# Recognition of a MoaD/ThiS family protein by a helical minibinder

Target, a MoaD/ThiS family protein from the Asgard group: MLIRFKSFGPLRRLLTTSELTLEMPEDATVNDVIHTIIESSGSDARQLLYDSGKFSGNFIVLVNKTDVDRLDGLNTRLSPGDQVIVLPHVQGG

Starting binder, 90 residues: HRMARIRLYRRILRRYANNIRDHHRNARDNKRTAKRLKRAAKKVPAGSGRGKRLRKRIAELKDQVVDLKEMIPFLKKLYKIVLPLLKAAL

Predicted complex (target, then binder):
């Protein structure tokens, strides 16, 4: 299935584009999309997105304008044509 | 559970509001820095190593400002989606 991925801030700059289209398995989750982005972008993307082995709280993650905190978090299942969006949250500290 | 939903919506709205505030501040600060560096770049030869580094940094700051200016209206739109959900849950 085709999934759209949009990013802002440091992640967008690492990817050198704001939007991507990804071919994903039919049972893919948001976490699978993030893992695919890390595999294609290398350790800089992993260091940006993960803190101590956990997905960083410094990002807002959405599926079709719905915050994944209102869904199943990173385990949220995707449908064909869904858009996954990653926005930075700037924490003072 | 209704109370859990209320706490969730408040947390999301607070996060969006904090992000909007912080992105406005960062855009302002990046504009100020780019302006200062542009003045410094006028004092050095464009082809010099320092001149090239200053122009690269100015371009990076300007790109960051464009990115921040795109994020702010998007976050405001998301805020407007979640706010009625909180009000309905109250």
């Amino acid at each position: 299935m085709l999934i759209r991925f949009k990013s802002f801030g440091p992640l967008r700059r690492l990817l050198t584009t704001s939007e991507l289209t990804l071919e994903m398995p039919e049972d893919a989750t948001v976490n699978d999309v993030i893992h695919t982005i890390i595999e294609s972008s290398g350790s800089d993307a992993r260091q940006l997105l993960y803190d101590s082995g956990k997905f960083s709280g410094n990002f807002i993650v959405l599926v079709n304008k719905t915050d994944v905190d209102r869904l199943d978090g990173l385990n949220t299942r995707l449908s064909p044509g869904d858009q996954v969006i990653v926005l930075p949250h700037v924490q003072g500290g | 559970h209704r109370m859990a939903r209320i706490r969730l919506y408040r947390r999301i709205l607070r996060r969006y509001a904090n992000n909007i505030r912080d992105h406005h501040r960062n855009a302002r600060d990046n504009k100020r820095t780019a302006k200062r560096l542009k003045r410094a770049a006028k004092k050095v030869p464009a082809g010099s190593g320092r001149g090239k580094r200053l122009r690269k940094r100015i371009a990076e700051l300007k790109d960051q400002v464009v990115d921040l200016k795109e994020m702010i209206p998007f976050l405001k739109k998301l805020y407007k989606i979640v706010l009625p959900l909180l009000k309905a849950a109250l």

The site combined a hydrophobic patch on the target (Phe8, Ile60, Leu62, Leu87) with charged flanks, Arg12 and Arg13 on one side and Asp67, Asp69 and Arg70 on the other. The target's tail, Pro88 to Gly93, lay alongside. Binder helix 1 faced the aspartates, while helix 2 crossed the patch and reached Arg12 and Arg13. All structures and binding effects here were computed, and only experiments could confirm them.

## The aspartate flank and the hydrophobic patch

The first design combined L8R and K77F and was predicted to bind far more weakly than the start. Binder Leu8 had packed against target Asp69 and Arg70, which arginine only grazed. Phe77 removed a like-charge encounter with target Lys65 but hardly touched that residue, and binder Ile81 lost its packing there.

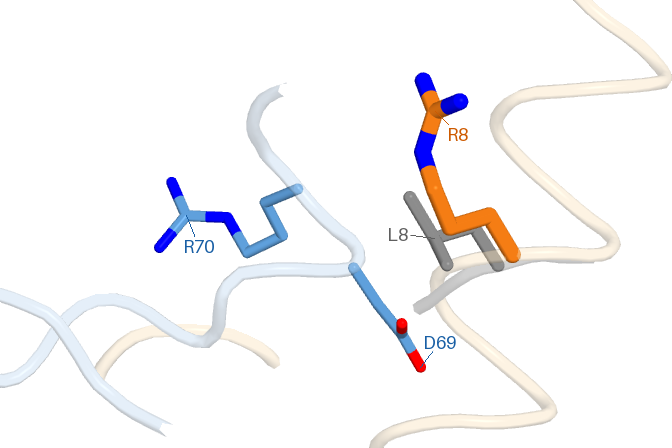
L8R beside target Asp69 and Arg70, with the old side chain gray, the new one orange and target residues blue. Throughout, dashed lines are the polar contacts of just the one model drawn; the text goes by what most predictions agree on, which may be fewer bonds.

I12L, Y16R and D63F together brought a large predicted loss, with no reliable binding pose. Binder Ile12 had packed on target Asp67 and Arg70, Tyr16 had covered target Ile60 and hydrogen-bonded to Asp67, and binder Asp63 had paired with target Arg12. The latter two mutations changed the chemistry most, although neither was isolated.

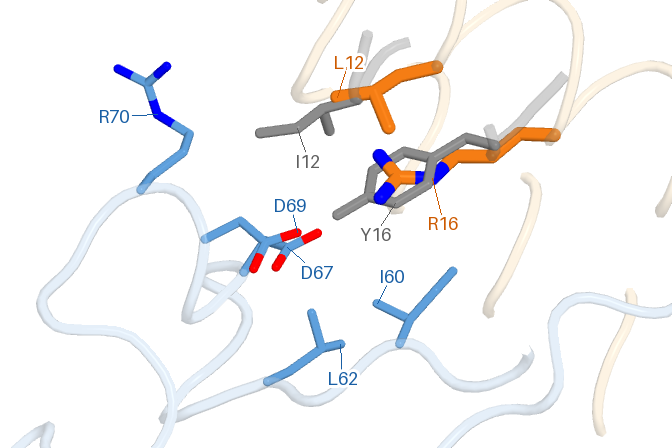
Y16R and I12L with target Ile60, Leu62, Asp67, Asp69 and Arg70.

Pairing R15M with I81Y was predicted to be strongly deleterious, and the complex could not be modelled with confidence. Binder Arg15 had packed on target Ile60 and His89 and formed salt bridges with Asp67 and Asp69, which uncharged methionine cannot do. Tyrosine also added bulk where binder Ile81 had met target Lys65.

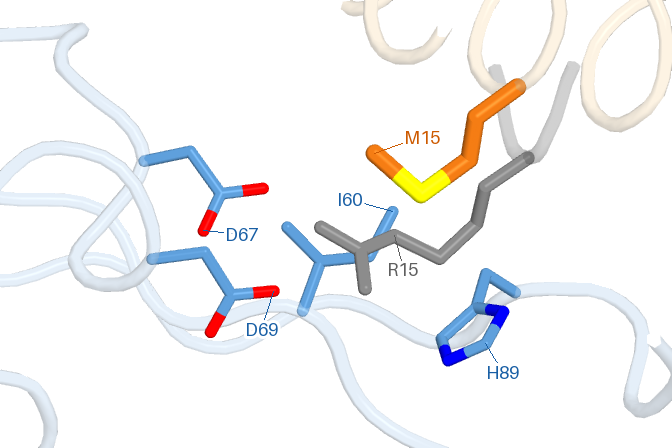
R15M with target Ile60, Asp67, Asp69 and His89.

F74L gave a predicted gain and became the current lead. Binder Phe74 had rested on target Leu62, Ile85 and Leu87. Leucine kept Ile85 and Leu87 and exchanged Leu62 for Phe8 and Lys65, while binder Ile81 lost contact with Lys65. The smaller, still hydrophobic side chain may have let the helix settle better onto the patch.

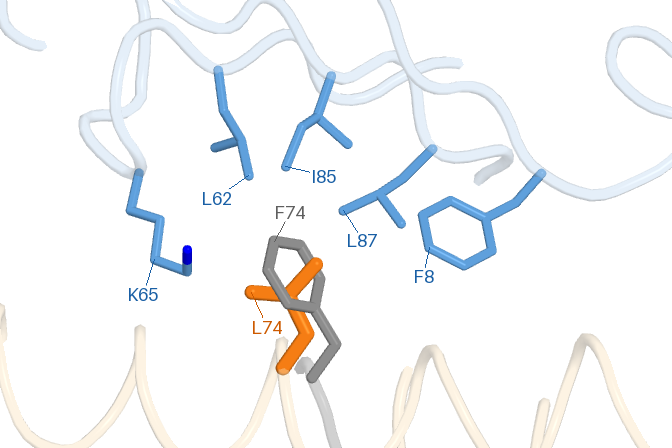
F74L with target Phe8, Leu62, Lys65, Ile85 and Leu87.

With L75F and L85I added, the design was predicted to bind more weakly than the current lead. Binder Phe75 packed on target Ile60 and Leu87, which leucine had only brushed, and position 85 stayed marginal to target Arg70. Binder Asn19 moved its hydrogen bond from target His89 to the Val90 backbone. These contacts did not explain the loss.

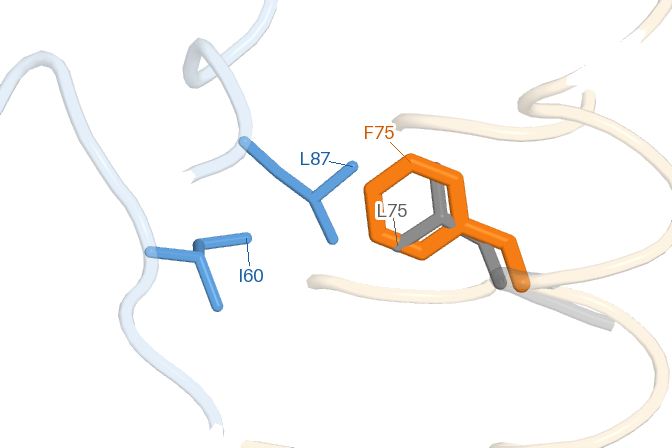
L75F with target Ile60 and Leu87.

R15Y alone caused a large predicted loss and left the pose uncertain. Tyrosine offers a packing surface, but has neither arginine's flexibility nor its charge. As with methionine, the likely problem was the absence of a long, positive side chain that could lie on target Ile60 and reach the nearby aspartates.

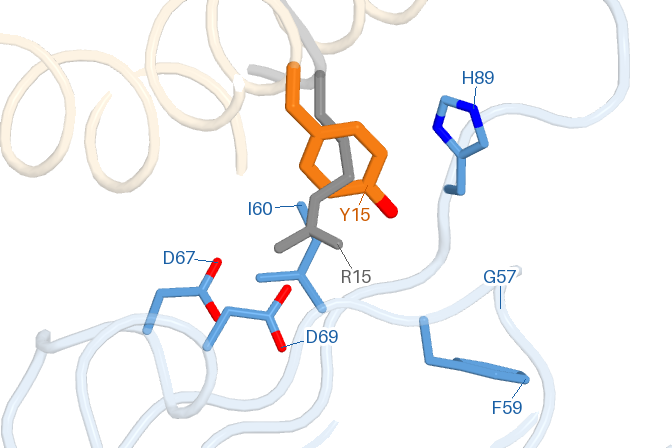
R15Y with target Gly57, Phe59, Ile60, Asp67, Asp69 and His89.

## The arginine flank and the tail

A design carrying Y9P and D63Q was predicted to bind much more weakly. Binder Tyr9 had packed on target Arg70, whereas proline, which tends to disrupt helices, made no lasting contact. Gln63 only skimmed target Arg12 where aspartate had formed a salt bridge. Binder Asp67 also lost its hydrogen bond to the target's Gly9 backbone.

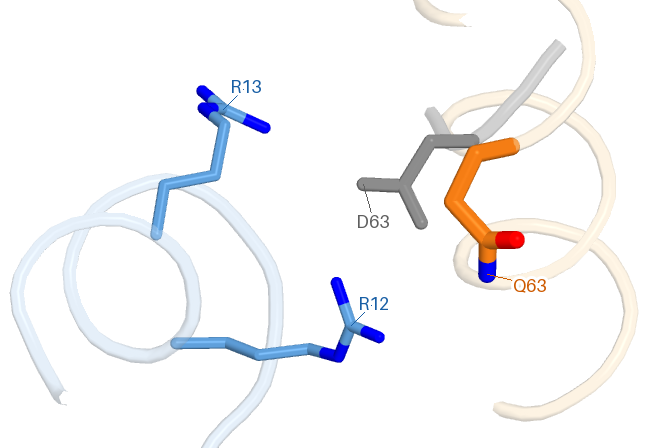
D63Q with target Arg12 and Arg13.

T33S with Q64D was predicted to be beneficial, and both passed into the current lead. Binder Gln64 had by now been making little contact with target Arg13, but aspartate formed a salt bridge with it. Neither threonine nor serine at binder position 33 held a steady contact, so the new charge pair was the likelier, though unproven, cause.

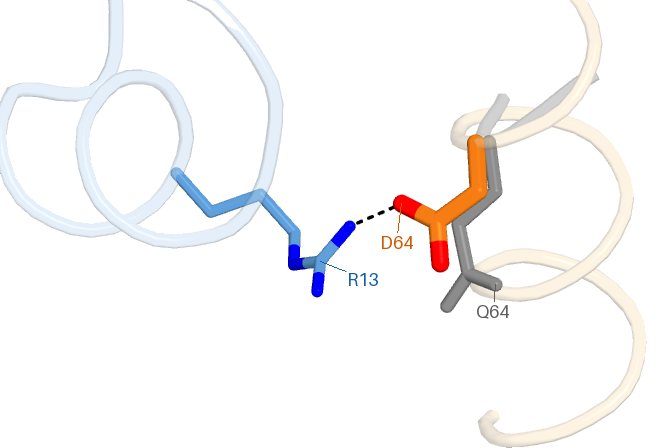
Q64D with target Arg13.

For E60Q with D67K, the predicted loss was large, and no dependable pose emerged. Binder Glu60 had made no steady contact, but binder Asp67 had packed on target Phe8, hydrogen-bonded to the Gly9 backbone and paired with Arg12. A long, positive lysine probably fitted this spot poorly and repelled the arginine.

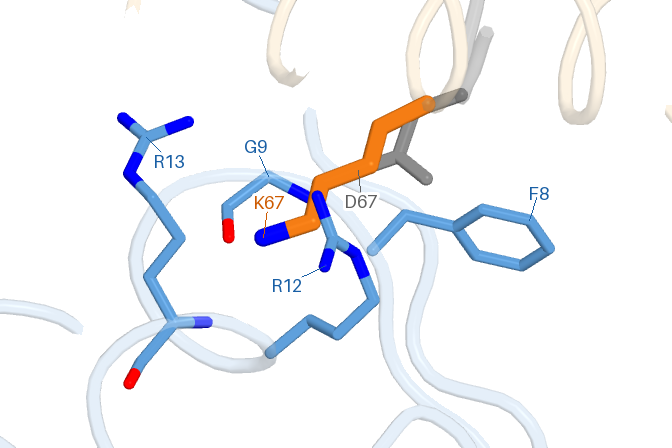
D67K, laid onto the earlier design's pose, with target Phe8, Gly9, Arg12 and Arg13.

The combination of I12L, D29I and D67S was predicted to bind more tightly and became the current lead. Binder Leu12 packed on target Asp69 and Arg70 as isoleucine had. Ser67 kept the contacts with target Phe8 and Gly9 and replaced the Arg12 salt bridge with a hydrogen bond, suggesting that a small polar group sufficed.

Where binder Asp29 had been unengaged, isoleucine packed on target Gly92 and Gly93, whose lack of side chains leaves the backbone accessible. Binder Asn26 and Asn30 also gained packing on the tail. No single mutation could be credited, but I12L had evidently not been enough in itself to explain the earlier loss with Y16R and D63F.

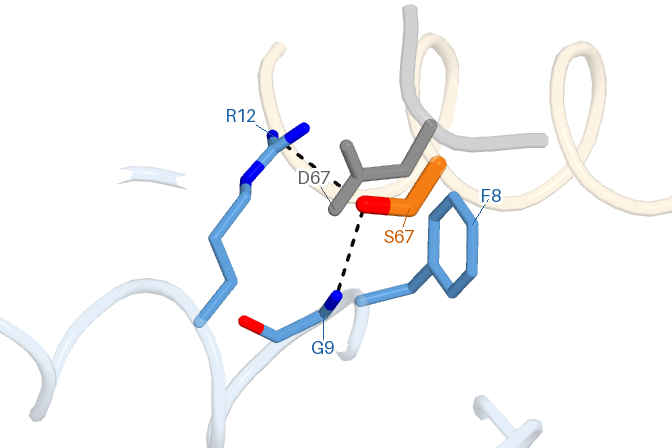
D67S with target Phe8, Gly9 and Arg12.

## Charge pairs and packing across the site

R15Q and D63W were together predicted to be highly deleterious, yielding no credible pose. Binder Arg15 had paired with target Asp69, and binder Asp63 with target Arg12 and Arg13. Glutamine and tryptophan removed complementary charge from both flanks at once, so their effects could not be separated.

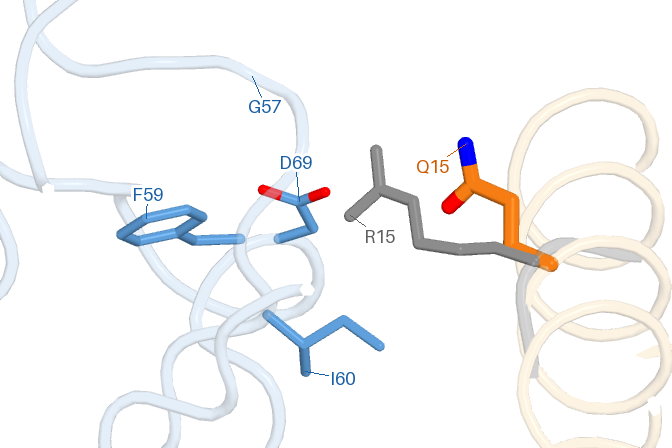
R15Q, laid onto the earlier design's pose, with target Gly57, Phe59, Ile60 and Asp69.

The single mutation L78W was predicted to bind far more weakly, and its placement on the target was unresolved. Binder Leu78 had packed on target Leu62. Tryptophan is also hydrophobic, but its large, rigid ring system probably did not fit the same space.

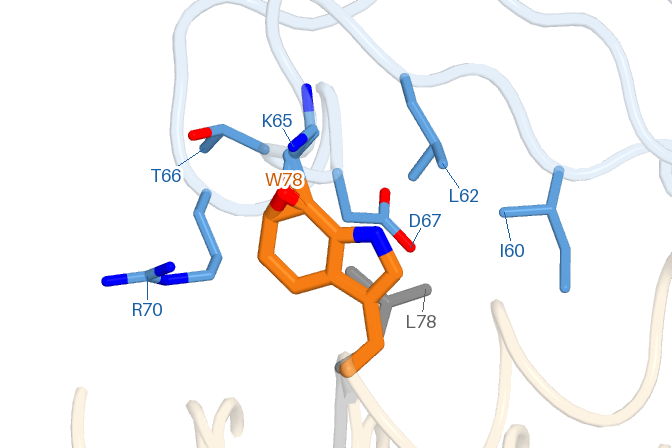
L78W with target Ile60, Leu62, Lys65, Thr66, Asp67 and Arg70.

Another large predicted loss followed D63Q with D64M, again without a trustworthy pose. The binder's adjacent aspartates had formed salt bridges with target Arg12 and Arg13, and Asp64 had also packed on target Val90. Methionine might preserve such packing, but neither replacement could balance the arginines' charge.

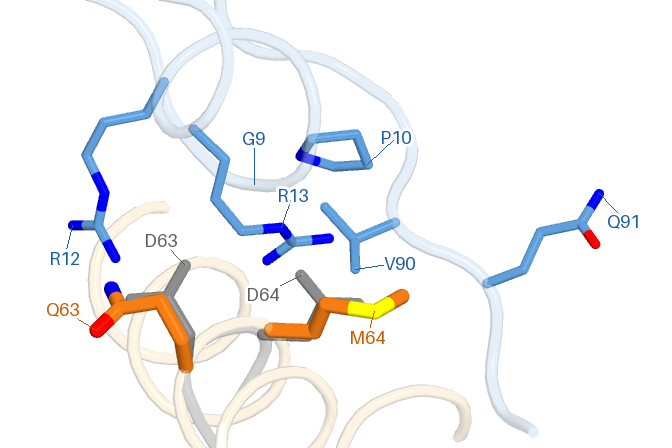
D63Q and D64M, laid onto the earlier design's pose, with target Gly9, Pro10, Arg12, Arg13, Val90 and Gln91.

R36M with D64K was predicted to be severely deleterious, and no convincing complex formed in the model. Binder Arg36 had scarcely reached target Gly93. The more plausible cause was Lys64, which put a positive charge where aspartate had paired with target Arg13.

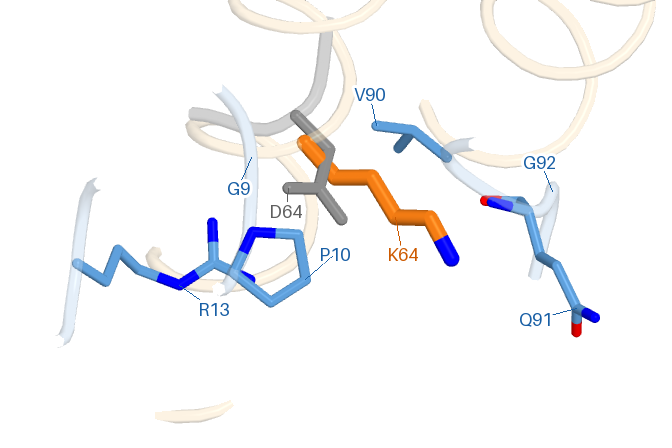
D64K, laid onto the earlier design's pose, with target Gly9, Pro10, Arg13, Val90, Gln91 and Gly92.

## The tail and the margins of the site

Introducing N26R, R57Q and D63E produced a predicted loss. Binder Asn26 had hydrogen-bonded to the target's Val90 backbone and packed on Gln91 and Gly92. Arginine held none of these contacts, and binder Ile29 and Asn30 lost their tail packing too. Position 57 had been peripheral. Glu63 packed on target Arg13 without aspartate's salt bridges, suggesting that length mattered as well as charge.

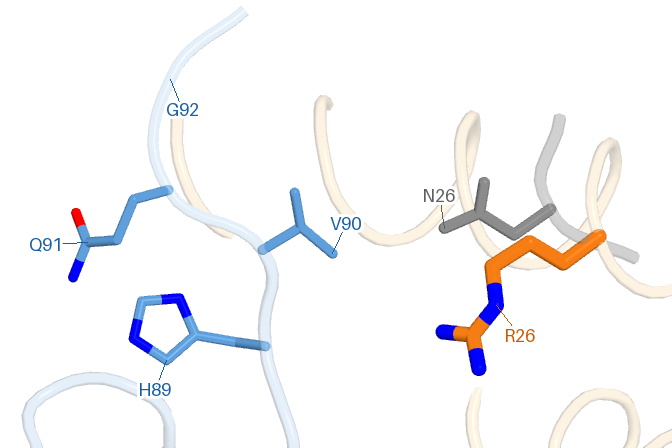
N26R with target His89, Val90, Gln91 and Gly92.

E60K with I81A was predicted to be neutral, and the current lead was retained. Binder Lys60 packed on target Arg13 as glutamate had, despite the reversed charge, and Ala81 gave up only a glancing contact with target Arg70. Both positions appeared tolerant. Binder Arg15 lost its salt bridge to target Asp69, so that pairing alone may not account for the arginine's importance.

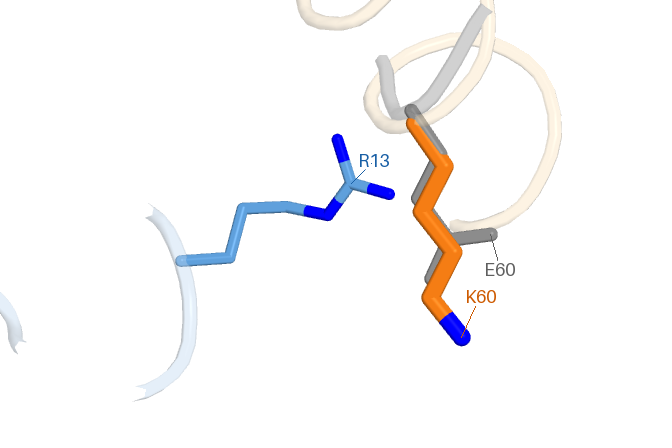
E60K with target Arg13.

A design with L12M, N26Q and M71G was predicted to bind more weakly. Binder Met12 added packing on target Asp67, but Gln26 lost asparagine's backbone hydrogen bond and packed only on target Val90. Binder Met71 had covered target Phe8 and Leu87, whereas glycine, which also destabilizes helices, just brushed Phe8. The losses at the patch and tail probably outweighed the added contacts.

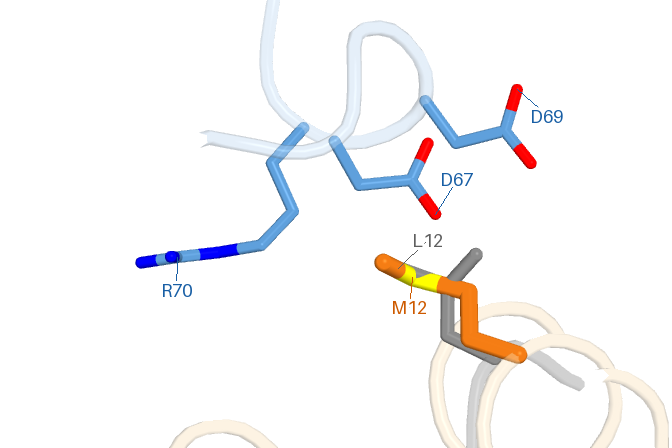
L12M with target Asp67, Asp69 and Arg70.

## The assembled interface

The best design carried I12L, D29I, T33S, Q64D, D67S and F74L. It was predicted to bind far more tightly than the start, with a confidently modelled interface.

Its sequence: HRMARIRLYRRLLRRYANNIRDHHRNARINKRSAKRLKRAAKKVPAGSGRGKRLRKRIAELKDDVVSLKEMIPLLKKLYKIVLPLLKAAL

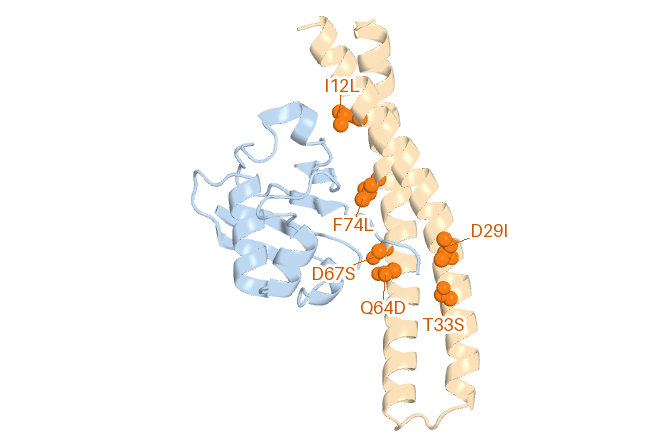
The whole final complex, with the target pale blue, the binder pale orange and side chains that differ from the start as orange spheres.

The predictions favored aliphatic side chains over the target's hydrophobic patch: binder Met71, Leu74, Leu75 and Leu78 against target Phe8, Leu62 and Leu87. Opposite target Arg12 and Arg13, they favored aspartates at binder positions 63 and 64 and a small hydrogen-bonding residue at 67. On the other flank, binder Arg15 and Tyr16 covered target Ile60 and reached the aspartates, with Leu8 and Leu12 packing beside them. Binder Asn26, Asn30 and Ser33 hydrogen-bonded to the tail's backbone, while Ile29 lay on its glycines.

The clearest changes to avoid, each predicted to be deleterious on its own, were tyrosine in place of binder Arg15 and tryptophan in place of Leu78. Evidence from combined mutations also argued against lysine at binder positions 64 or 67, replacing Asp63, lengthening Asn26, and placing proline or glycine in the contacting helices.